# Design review: an antibody Fv against a phage BIG2 domain-containing protein

The target is a BIG2 domain-containing protein from unclassified Caudoviricetes, the tailed phages; the sequence may be one domain of it.

Target sequence: MRVATNPEPRLLTSFRVDNTDISGNVGGNATVKASYFTPADAADKSLTATVDDNTVATVTDNKDNTYTVNFLKAGTTKVHWVANDGGGAKVDANVTVTAAQ

Starting heavy and light chains, each numbered sequentially: VH: DVQLQESGPSLVKPSQTLSLTCSVTGDSISTQLWSWIRKFPGNRLEYMGYVSTTGRTYYNPSLKSRISITRDTSKNQYYLDLNSVTTEDTATYYCANNDFDYWGQGTLVTVSA VL: DIVLTQSPATLSVTPGNSVSLSCRASQSVEVFLHWYQQKSHESPRLLIKFAEFLESGIPSRFSGSGSGTDFTLSINSVETEDFGMYFCQQAYDSGYTFGGGTKLEIK

Modelled complex:
């Protein structure tokens, strides 16, 4: 028996992060929040965060839609957030790490 | 930057299938979700649906039995097929990306006997 | 379906004056409401996301406000390039419904 309306999972089409130009000193960190998950009724809002150069910075998923970017070595890299549902939603941010005095 | 361009016939007869192509440059279509939107005479916009990075689709329920959105990643194109058209399907058809910040220029399709 | 009702349908204004355009949703869309401009022979242009966030490259004379069911787009000191159609769109559900539009025209 077929249910008359059995909606397919709604894909996440976009989201925002509150800082796309992340910077700090070696040994420090910054916290970035993901929000405005669109549409609001998307079935799976989970994201995977990665960093291009893990010698410069790393990212930790705090499991509350916030992410801690750790500054390891002076340089630049990027953080990428990608939706896990295959809908293609993504956000990139620049990371600039400066040697402390 | 990403550019989108619609192409297809400007005139379709009632009961036929309206078929349009969106050609995408500046990004691979496999990296995001792509949409079709149409604008009727009288300036009413209607969201038609999308195709995802994995080929999953969403269709506006008002169109669900008539609409198909597909893609060809080797050509970097995605497509709209709307079957059994009537004069009420006369509209300008737009393709757009998932954030609706890149749109094609639109193509007017007239459905007329 | 979530219905968006825009008013007025047409708004005549002398350049230099300020205007407010209304969008009302049939049910709460929280802050998931976007605004677009469409000039003659152009595709829609995204102005404001999530009721109040001005998109990059959009003049600061544009602003948005509201939440729930009642939303406003304001244009402070209208310029001649601002004339055209304005649409709201909800992004609360996958229907992505548009309003019927407001035509902004020179008085």
């Amino acid at each position: 028996m077929r249910v008359a309306t059995n909606p397919e999972p709604r894909l996440l089409t976009s989201f925002r992060v509150d800082n796309t130009d992340i910077s700090g000193n070696v040994g420090g960190n910054a916290t970035v929040k993901a929000s405005y998950f669109t549409p609001a009724d998307a079935a799976d809002k989970s994201l995977t965060a990665t960093v291009d150069d893990n010698t410069v910075a790393t990212v930790t998923d705090n499991k509350d839609n916030t992410y801690t970017v750790n500054f390891l070595k002076a340089g630049t890299t990027k953080v990428h957030w990608v939706a896990n549902d295959g809908g293609g939603a993504k956000v990139d941010a620049n990371v600039t790490v400066t040697a402390a005095q | 930057d990403v550019q989108l361009q619609e192409s297809g016939p400007s005139l379709v007869k009632p009961s036929q299938t309206l078929s349009l192509t969106c050609s995408v440059t500046g990004d691979s279509i496999s990296t995001q979700l792509w949409s079709w939107i149409r604008k009727f005479p009288g300036n009413r916009l209607e969201y038609m649906g999308y195709v995802s990075t994995t080929g999953r689709t969403y269709y506006n329920p008002s169109l669900k039995s008539r609409i198909s959105i597909t893609r060809d990643t080797s050509k970097n194109q995605y497509y709209l097929d709307l079957n059994s058209v009537t004069t009420e399907d006369t509209a300008t058809y737009y393709c757009a990306n998932n954030d609706f910040d890149y749109w094609g220029q639109g193509t007017l399709v007239t459905v007329s006997a | 379906d979530i219905v968006l009702t825009q008013s007025p349908a047409t708004l005549s204004v002398t350049p230099g004056n300020s205007v407010s355009l209304s969008c009302r949703a049939s049910q709460s869309v929280e802050v998931f409401l976007h605004w677009y401009q469409q000039k003659s022979h152009e595709s829609p242009r995204l102005l404001i996301k999530f009721a109040e966030f001005l998109e990059s490259g959009i003049p600061s004379r544009f602003s948005g406000s509201g939440s729930g069911t009642d939303f406003t787009l304001s244009i402070n000191s209208v310029e001649t390039e601002d004339f055209g159609m304005y649409f709201c769109q909800q992004a609360y559900d996958s229907g992505y419904t548009f309003g019927g539009g407001t035509k902004l025209e020179i008085k």

All structures, contacts and changes in binding described here were computed with a structure prediction model; none was measured in the lab.

## 1. Heavy Y58D

The first design replaced a tyrosine in CDR-H2 with aspartate, and the substitution is predicted to be harmless, no better and no worse than the start. Heavy Y58 had rested against target R10, and D58 kept no steady contact with the target. Nearby, heavy Y50 lost its hydrogen bond to the backbone of L11, while heavy T53 gained one to the backbone of G87. The Y58 contact was probably contributing little. The starting design remained the running best.

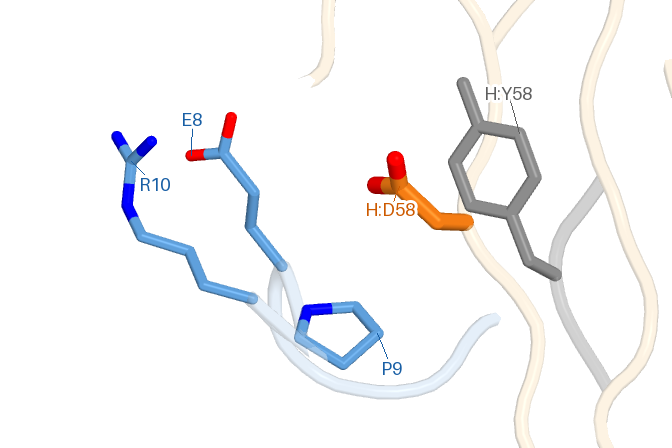
Heavy Y58D near target E8, P9 and R10, with the old side chain in gray, the new one in orange and the target in blue. In every panel, a dashed line is a polar contact in that particular model; only those that persist from model to model count as bonds in the text.

## 2. Light S94K

This substitution put a lysine in place of a small serine in CDR-L3, and it made a poorer predicted binder than the running best. Both S94 and K94 sat against target R10, so the contact itself survived. What changed was its character: a neutral side chain became a positive one beside a positive arginine, and that like charge is a likely reason for the loss. Heavy Y50 also lost its hydrogen bond to the backbone of L11. The start was kept.

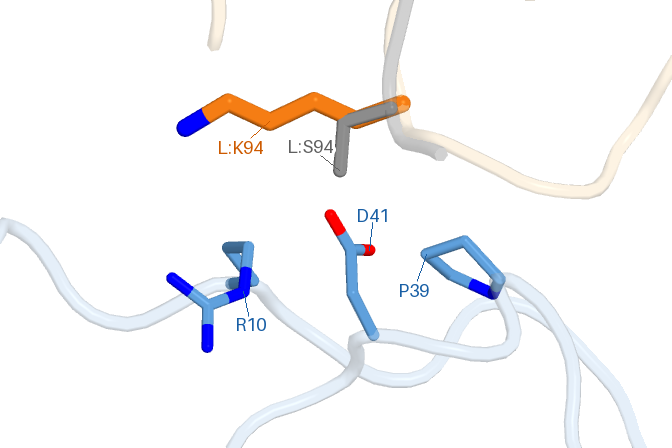
Light S94K near target R10, P39 and D41.

## 3. Light A91W

Here a small alanine in CDR-L3 became tryptophan, the bulkiest side chain available. The result is predicted to be harmless, level with the running best. A91 had made only glancing contact with target T38, P39 and A40, whereas W91 settled firmly against T38. On the heavy chain, the hydrogen bond to the backbone of G86 passed from T53 to its neighbor T54. The larger surface brought no predicted gain, and the contacts do not show why. The start was kept.

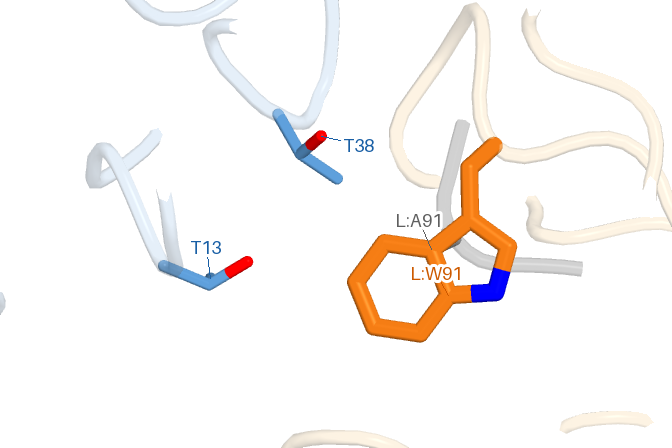
Light A91W near target T13 and T38.

## 4. Light F50M

In CDR-L2, phenylalanine gave way to methionine, a flexible side chain without a ring. The two designs are predicted to bind about equally well. F50 had packed on target R16 and Y36; M50 held on to Y36, let go of R16 and reached T38 instead. Heavy L33 also picked up a contact with G87. Both side chains are greasy, so it seems that either can cover this patch. The running best did not change.

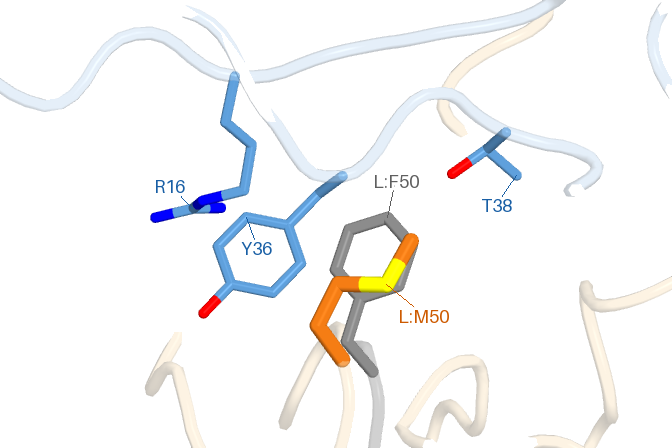
Light F50M near target R16, Y36 and T38.

## 5. Heavy D99T

Aspartate in CDR-H3 was exchanged for threonine, which is uncharged but still polar, and the substitution is predicted to be harmless. D99 had formed a hydrogen bond with target S14. T99 lost it and kept only light contact with T13 and S14. Elsewhere, light Y92 lost a backbone hydrogen bond with D41, and heavy L33 gained contact with G87. The bond to S14 was apparently not worth much in the prediction. The start was still the running best.

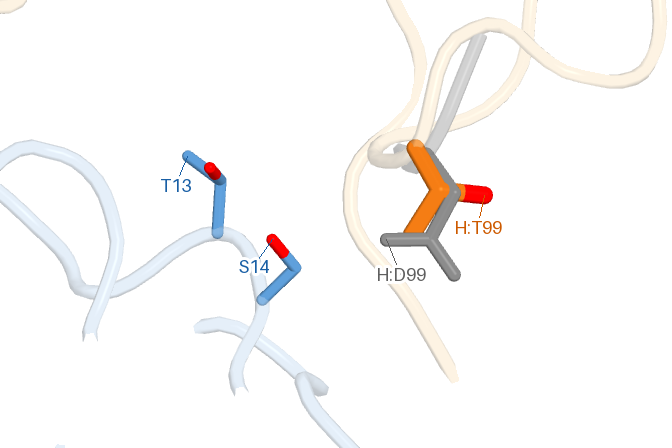
Heavy D99T near target T13 and S14.

## 6. Light S94G

This design returned to light position 94 in CDR-L3 and removed the side chain altogether by using glycine. It was neither a better nor a poorer predicted binder than the running best. The serine's contact with target R10 disappeared, but the backbone of G94 formed a hydrogen bond to D41. Heavy Y58 also gained a hydrogen bond to R10, and light A91 a backbone one with A40. With S94K in mind, the position seems to tolerate a small residue better than a positive one. The start was carried on.

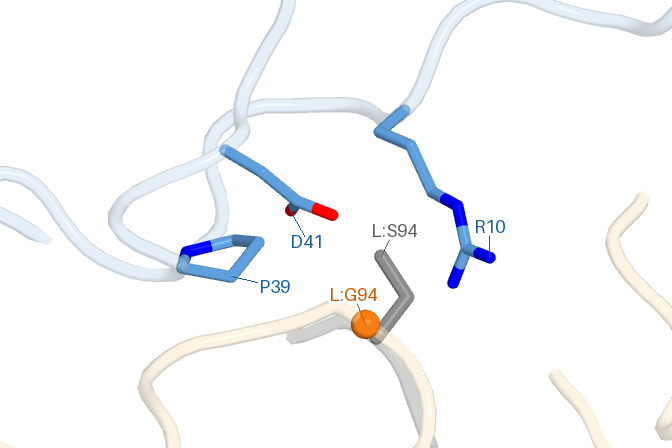
Light S94G near target R10, P39 and D41.

## 7. Heavy D99H

Heavy position 99 in CDR-H3 was changed again, this time to histidine, and again the substitution is predicted to be harmless. The aspartate's hydrogen bond to target S14 was lost, leaving H99 with slight contact to S14 and K90. Two CDR-H2 residues gained contacts, Y50 with T13 and S52 with G87. These may have offset the lost bond, though the design cannot separate the two effects. The running best stayed as it was.

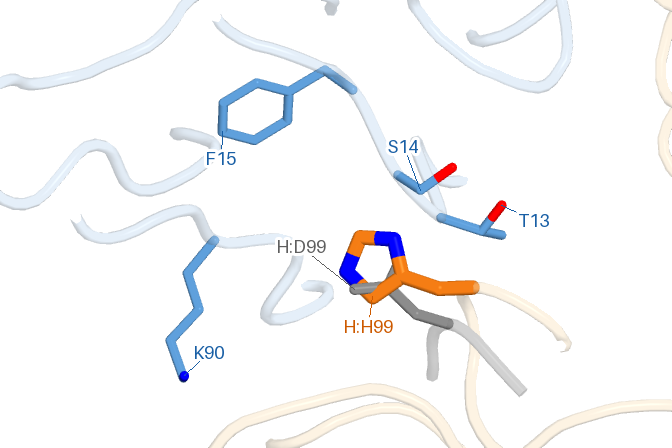
Heavy D99H near target T13, S14, F15 and K90.

## 8. Heavy D99Y

Tyrosine was the next residue placed at heavy 99, and it left predicted binding essentially unchanged. In place of the aspartate's hydrogen bond to target S14, the large aromatic ring of Y99 packed on that same serine. No other contact shifted. One kind of contact with S14 seems to have stood in for another without any net benefit, so the start continued as the running best.

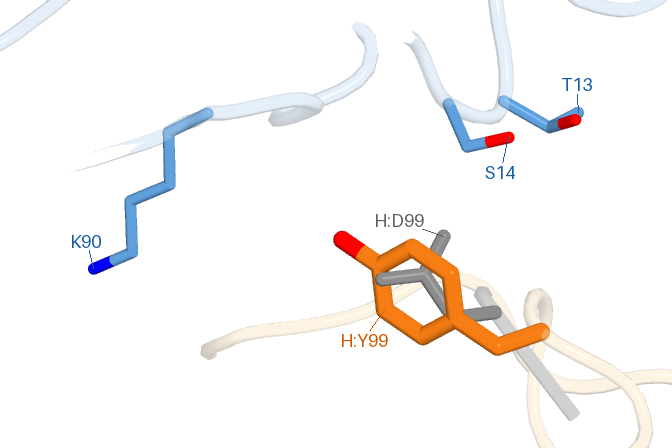
Heavy D99Y near target T13, S14 and K90.

## 9. Light F32Y

This substitution in CDR-L1 added a single hydroxyl group to an aromatic ring, and it is a better predicted binder than the start. F32 had packed on target Y36, F37, T38 and A40. Y32 kept all of those contacts and added a hydrogen bond to the backbone of F37, which is the likeliest source of the gain. On the heavy chain, S52 gained contact with G87, T53 moved its hydrogen bond from the backbone of G86 to that of G87, and T54 took up the bond to G86. F32Y was carried forward and became the running best.

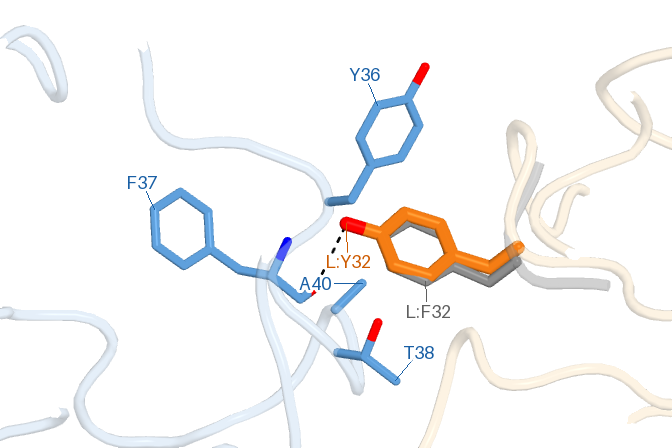
Light F32Y near target Y36, F37, T38 and A40.

## 10. Heavy D99G

On the new running best, heavy D99 in CDR-H3 was cut back to glycine, and the change is predicted to be harmless. In this background D99 was already making only slight contact with target S14, and G99 made no steady contact at all. Losing so little would be expected to cost little. The running best, with light Y32, was retained.

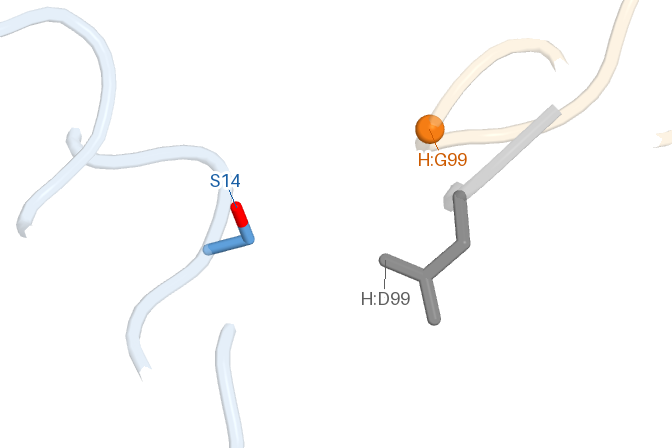
Heavy D99G near target S14.

## 11. Light F50Y

Light position 50 in CDR-L2 went from phenylalanine to tyrosine, the same exchange made earlier at light 32. Here it made no real difference to predicted binding. Y50 still packed on target R16 and Y36, and it added hydrogen bonds to S14, T38 and the backbone of Y36. Those extra bonds brought no predicted benefit, and the contacts do not explain why. The running best was unchanged.

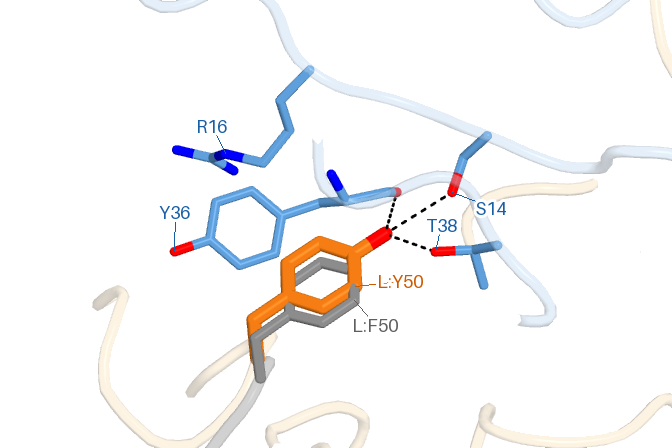
Light F50Y near target S14, R16, Y36 and T38.

## 12. Light Y32K

Lysine replaced the newly adopted tyrosine in CDR-L1, and the design was a far poorer predicted binder than the running best. K32 kept the hydrogen bond to the backbone of target F37, but it packed only on Y36 and gave up F37, T38 and A40. The loss of the broad aromatic surface is a probable cause. Other contacts were rearranged too: heavy R56 lost its hydrogen bond to the backbone of D85, and light Y92 lost one with D41. Light Y32 was kept.

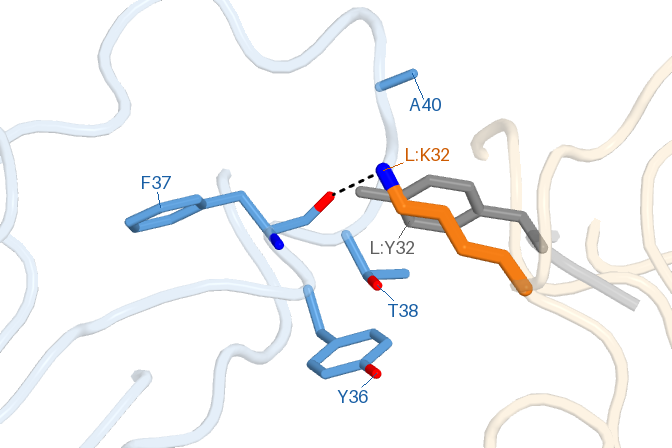
Light Y32K near target Y36, F37, T38 and A40.

## 13. Light V31Y

Next to that tyrosine in CDR-L1, valine 31 was enlarged to tyrosine. The substitution is predicted to be harmless. V31 had only brushed target Y36, while Y31 packed on it properly, ring near ring. Y36 already had several light-chain side chains against it, so one more may simply have been redundant. The running best stood.

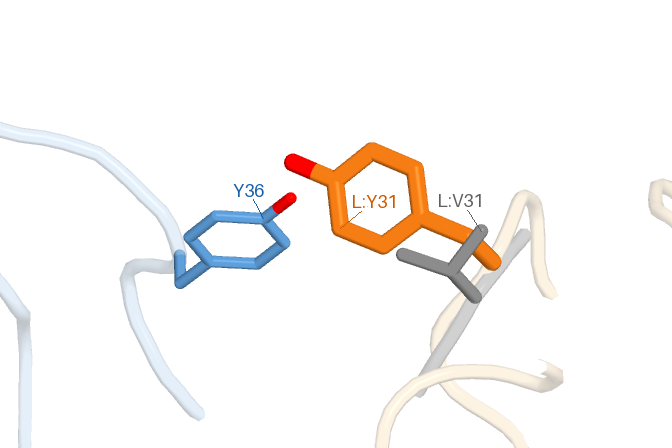
Light V31Y near target Y36.

## 14. Light D93K

In CDR-L3 a negative aspartate became a positive lysine, and the design is a better predicted binder than the running best. D93 had made slight contact with target P39 and D41, leaving two negative side chains near each other. K93 packed on D41, pairing opposite charges instead, and this reversal probably accounts for the gain. D93K was carried forward alongside F32Y as the new running best.

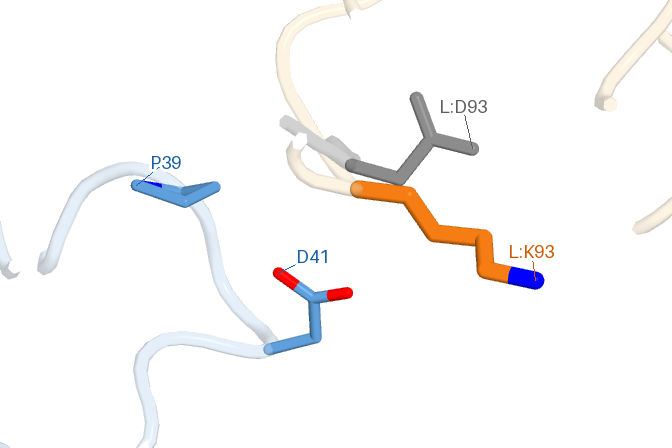
Light D93K near target P39 and D41.

## 15. Light K93N

The new lysine was then exchanged for asparagine, which is polar but carries no charge. This was a poorer predicted binder than the running best. N93 fell back to slight contact with target P39 and D41, and heavy Y50 lost its packing on T13. The result fits the idea that a positive charge near D41 helps, though the change at Y50 may have contributed. Light K93 was retained.

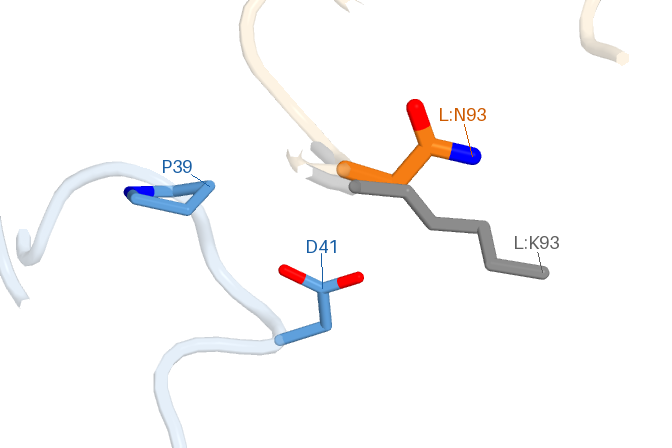
Light K93N near target P39 and D41.

## 16. Heavy R56N

Arginine in CDR-H2 was shortened to asparagine, and the substitution is predicted to be harmful. R56 had packed on target L11 and made a hydrogen bond to the backbone of D85. N56 lost both, keeping only slight contact with L11 and G86. The shorter side chain, which also lacks the positive charge, probably cannot do both jobs. Heavy R56 stayed in the running best.

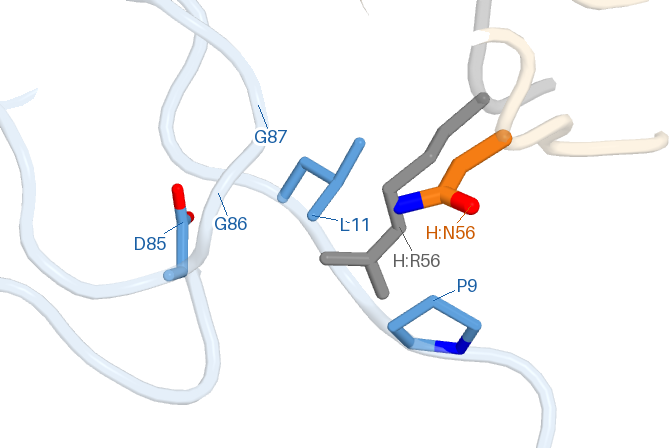
Heavy R56N near target P9, L11, D85, G86 and G87.

## 17. Light Y32M

Methionine took the place of the tyrosine at light 32 in CDR-L1, giving a far poorer predicted binder than the running best. M32 packed on target T38 alone, losing Y36, F37, A40 and the hydrogen bond to the backbone of F37. The whole modelled pose also shifted, and heavy S52 lost G87. A greasy side chain without a ring was apparently no substitute here, although the shift blurs the exact cause. Light Y32 was kept.

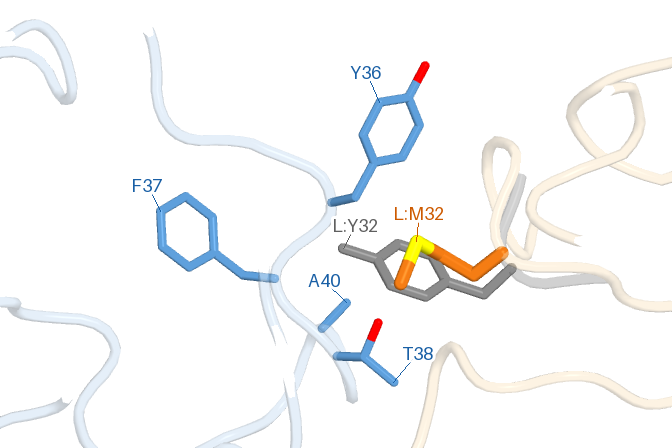
Light Y32M near target Y36, F37, T38 and A40.

## The design that came through

The overall best is the start plus light F32Y + D93K. It is predicted to be a far better binder than the start, and its modelled interface is held with moderate confidence.

Final heavy and light chains: VH: DVQLQESGPSLVKPSQTLSLTCSVTGDSISTQLWSWIRKFPGNRLEYMGYVSTTGRTYYNPSLKSRISITRDTSKNQYYLDLNSVTTEDTATYYCANNDFDYWGQGTLVTVSA VL: DIVLTQSPATLSVTPGNSVSLSCRASQSVEVYLHWYQQKSHESPRLLIKFAEFLESGIPSRFSGSGSGTDFTLSINSVETEDFGMYFCQQAYKSGYTFGGGTKLEIK

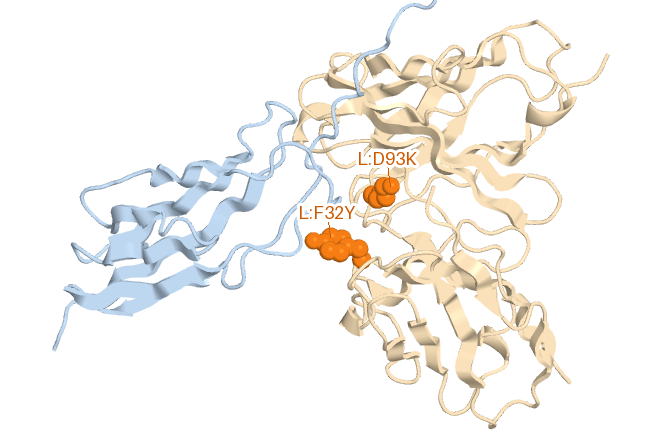
The whole final complex, with the target in pale blue, the binder in pale orange and the side chains that differ from the start as orange spheres.

## What this target wants from a binder

The predictions favor, above all, an aromatic residue at light 32, set against target Y36, F37, T38 and A40. Tyrosine did better than phenylalanine, while lysine and methionine were strongly disfavored.

Near target D41, they favor a positive side chain at light 93: lysine did better than either aspartate or asparagine. One position along, light 94 sits by target R10, where serine and glycine were equivalent and lysine was harmful. A positive charge is therefore best placed at 93 and avoided at 94.

On the heavy chain, the predictions favor keeping R56, which reaches both L11 and the backbone of D85; asparagine, the only alternative tried, was poorer.

Other tested positions look permissive. Heavy 99 accepted threonine, histidine, tyrosine and glycine, light 50 accepted methionine and tyrosine, and the single changes at heavy 58, light 91 and light 31 were neutral. New contacts at these places did not by themselves improve predicted binding.

Heavy L33, Y50, T53, T54 and N98 and light F53, Y92 and Y96 also touch the target in the final model but were never varied, so their importance remains open.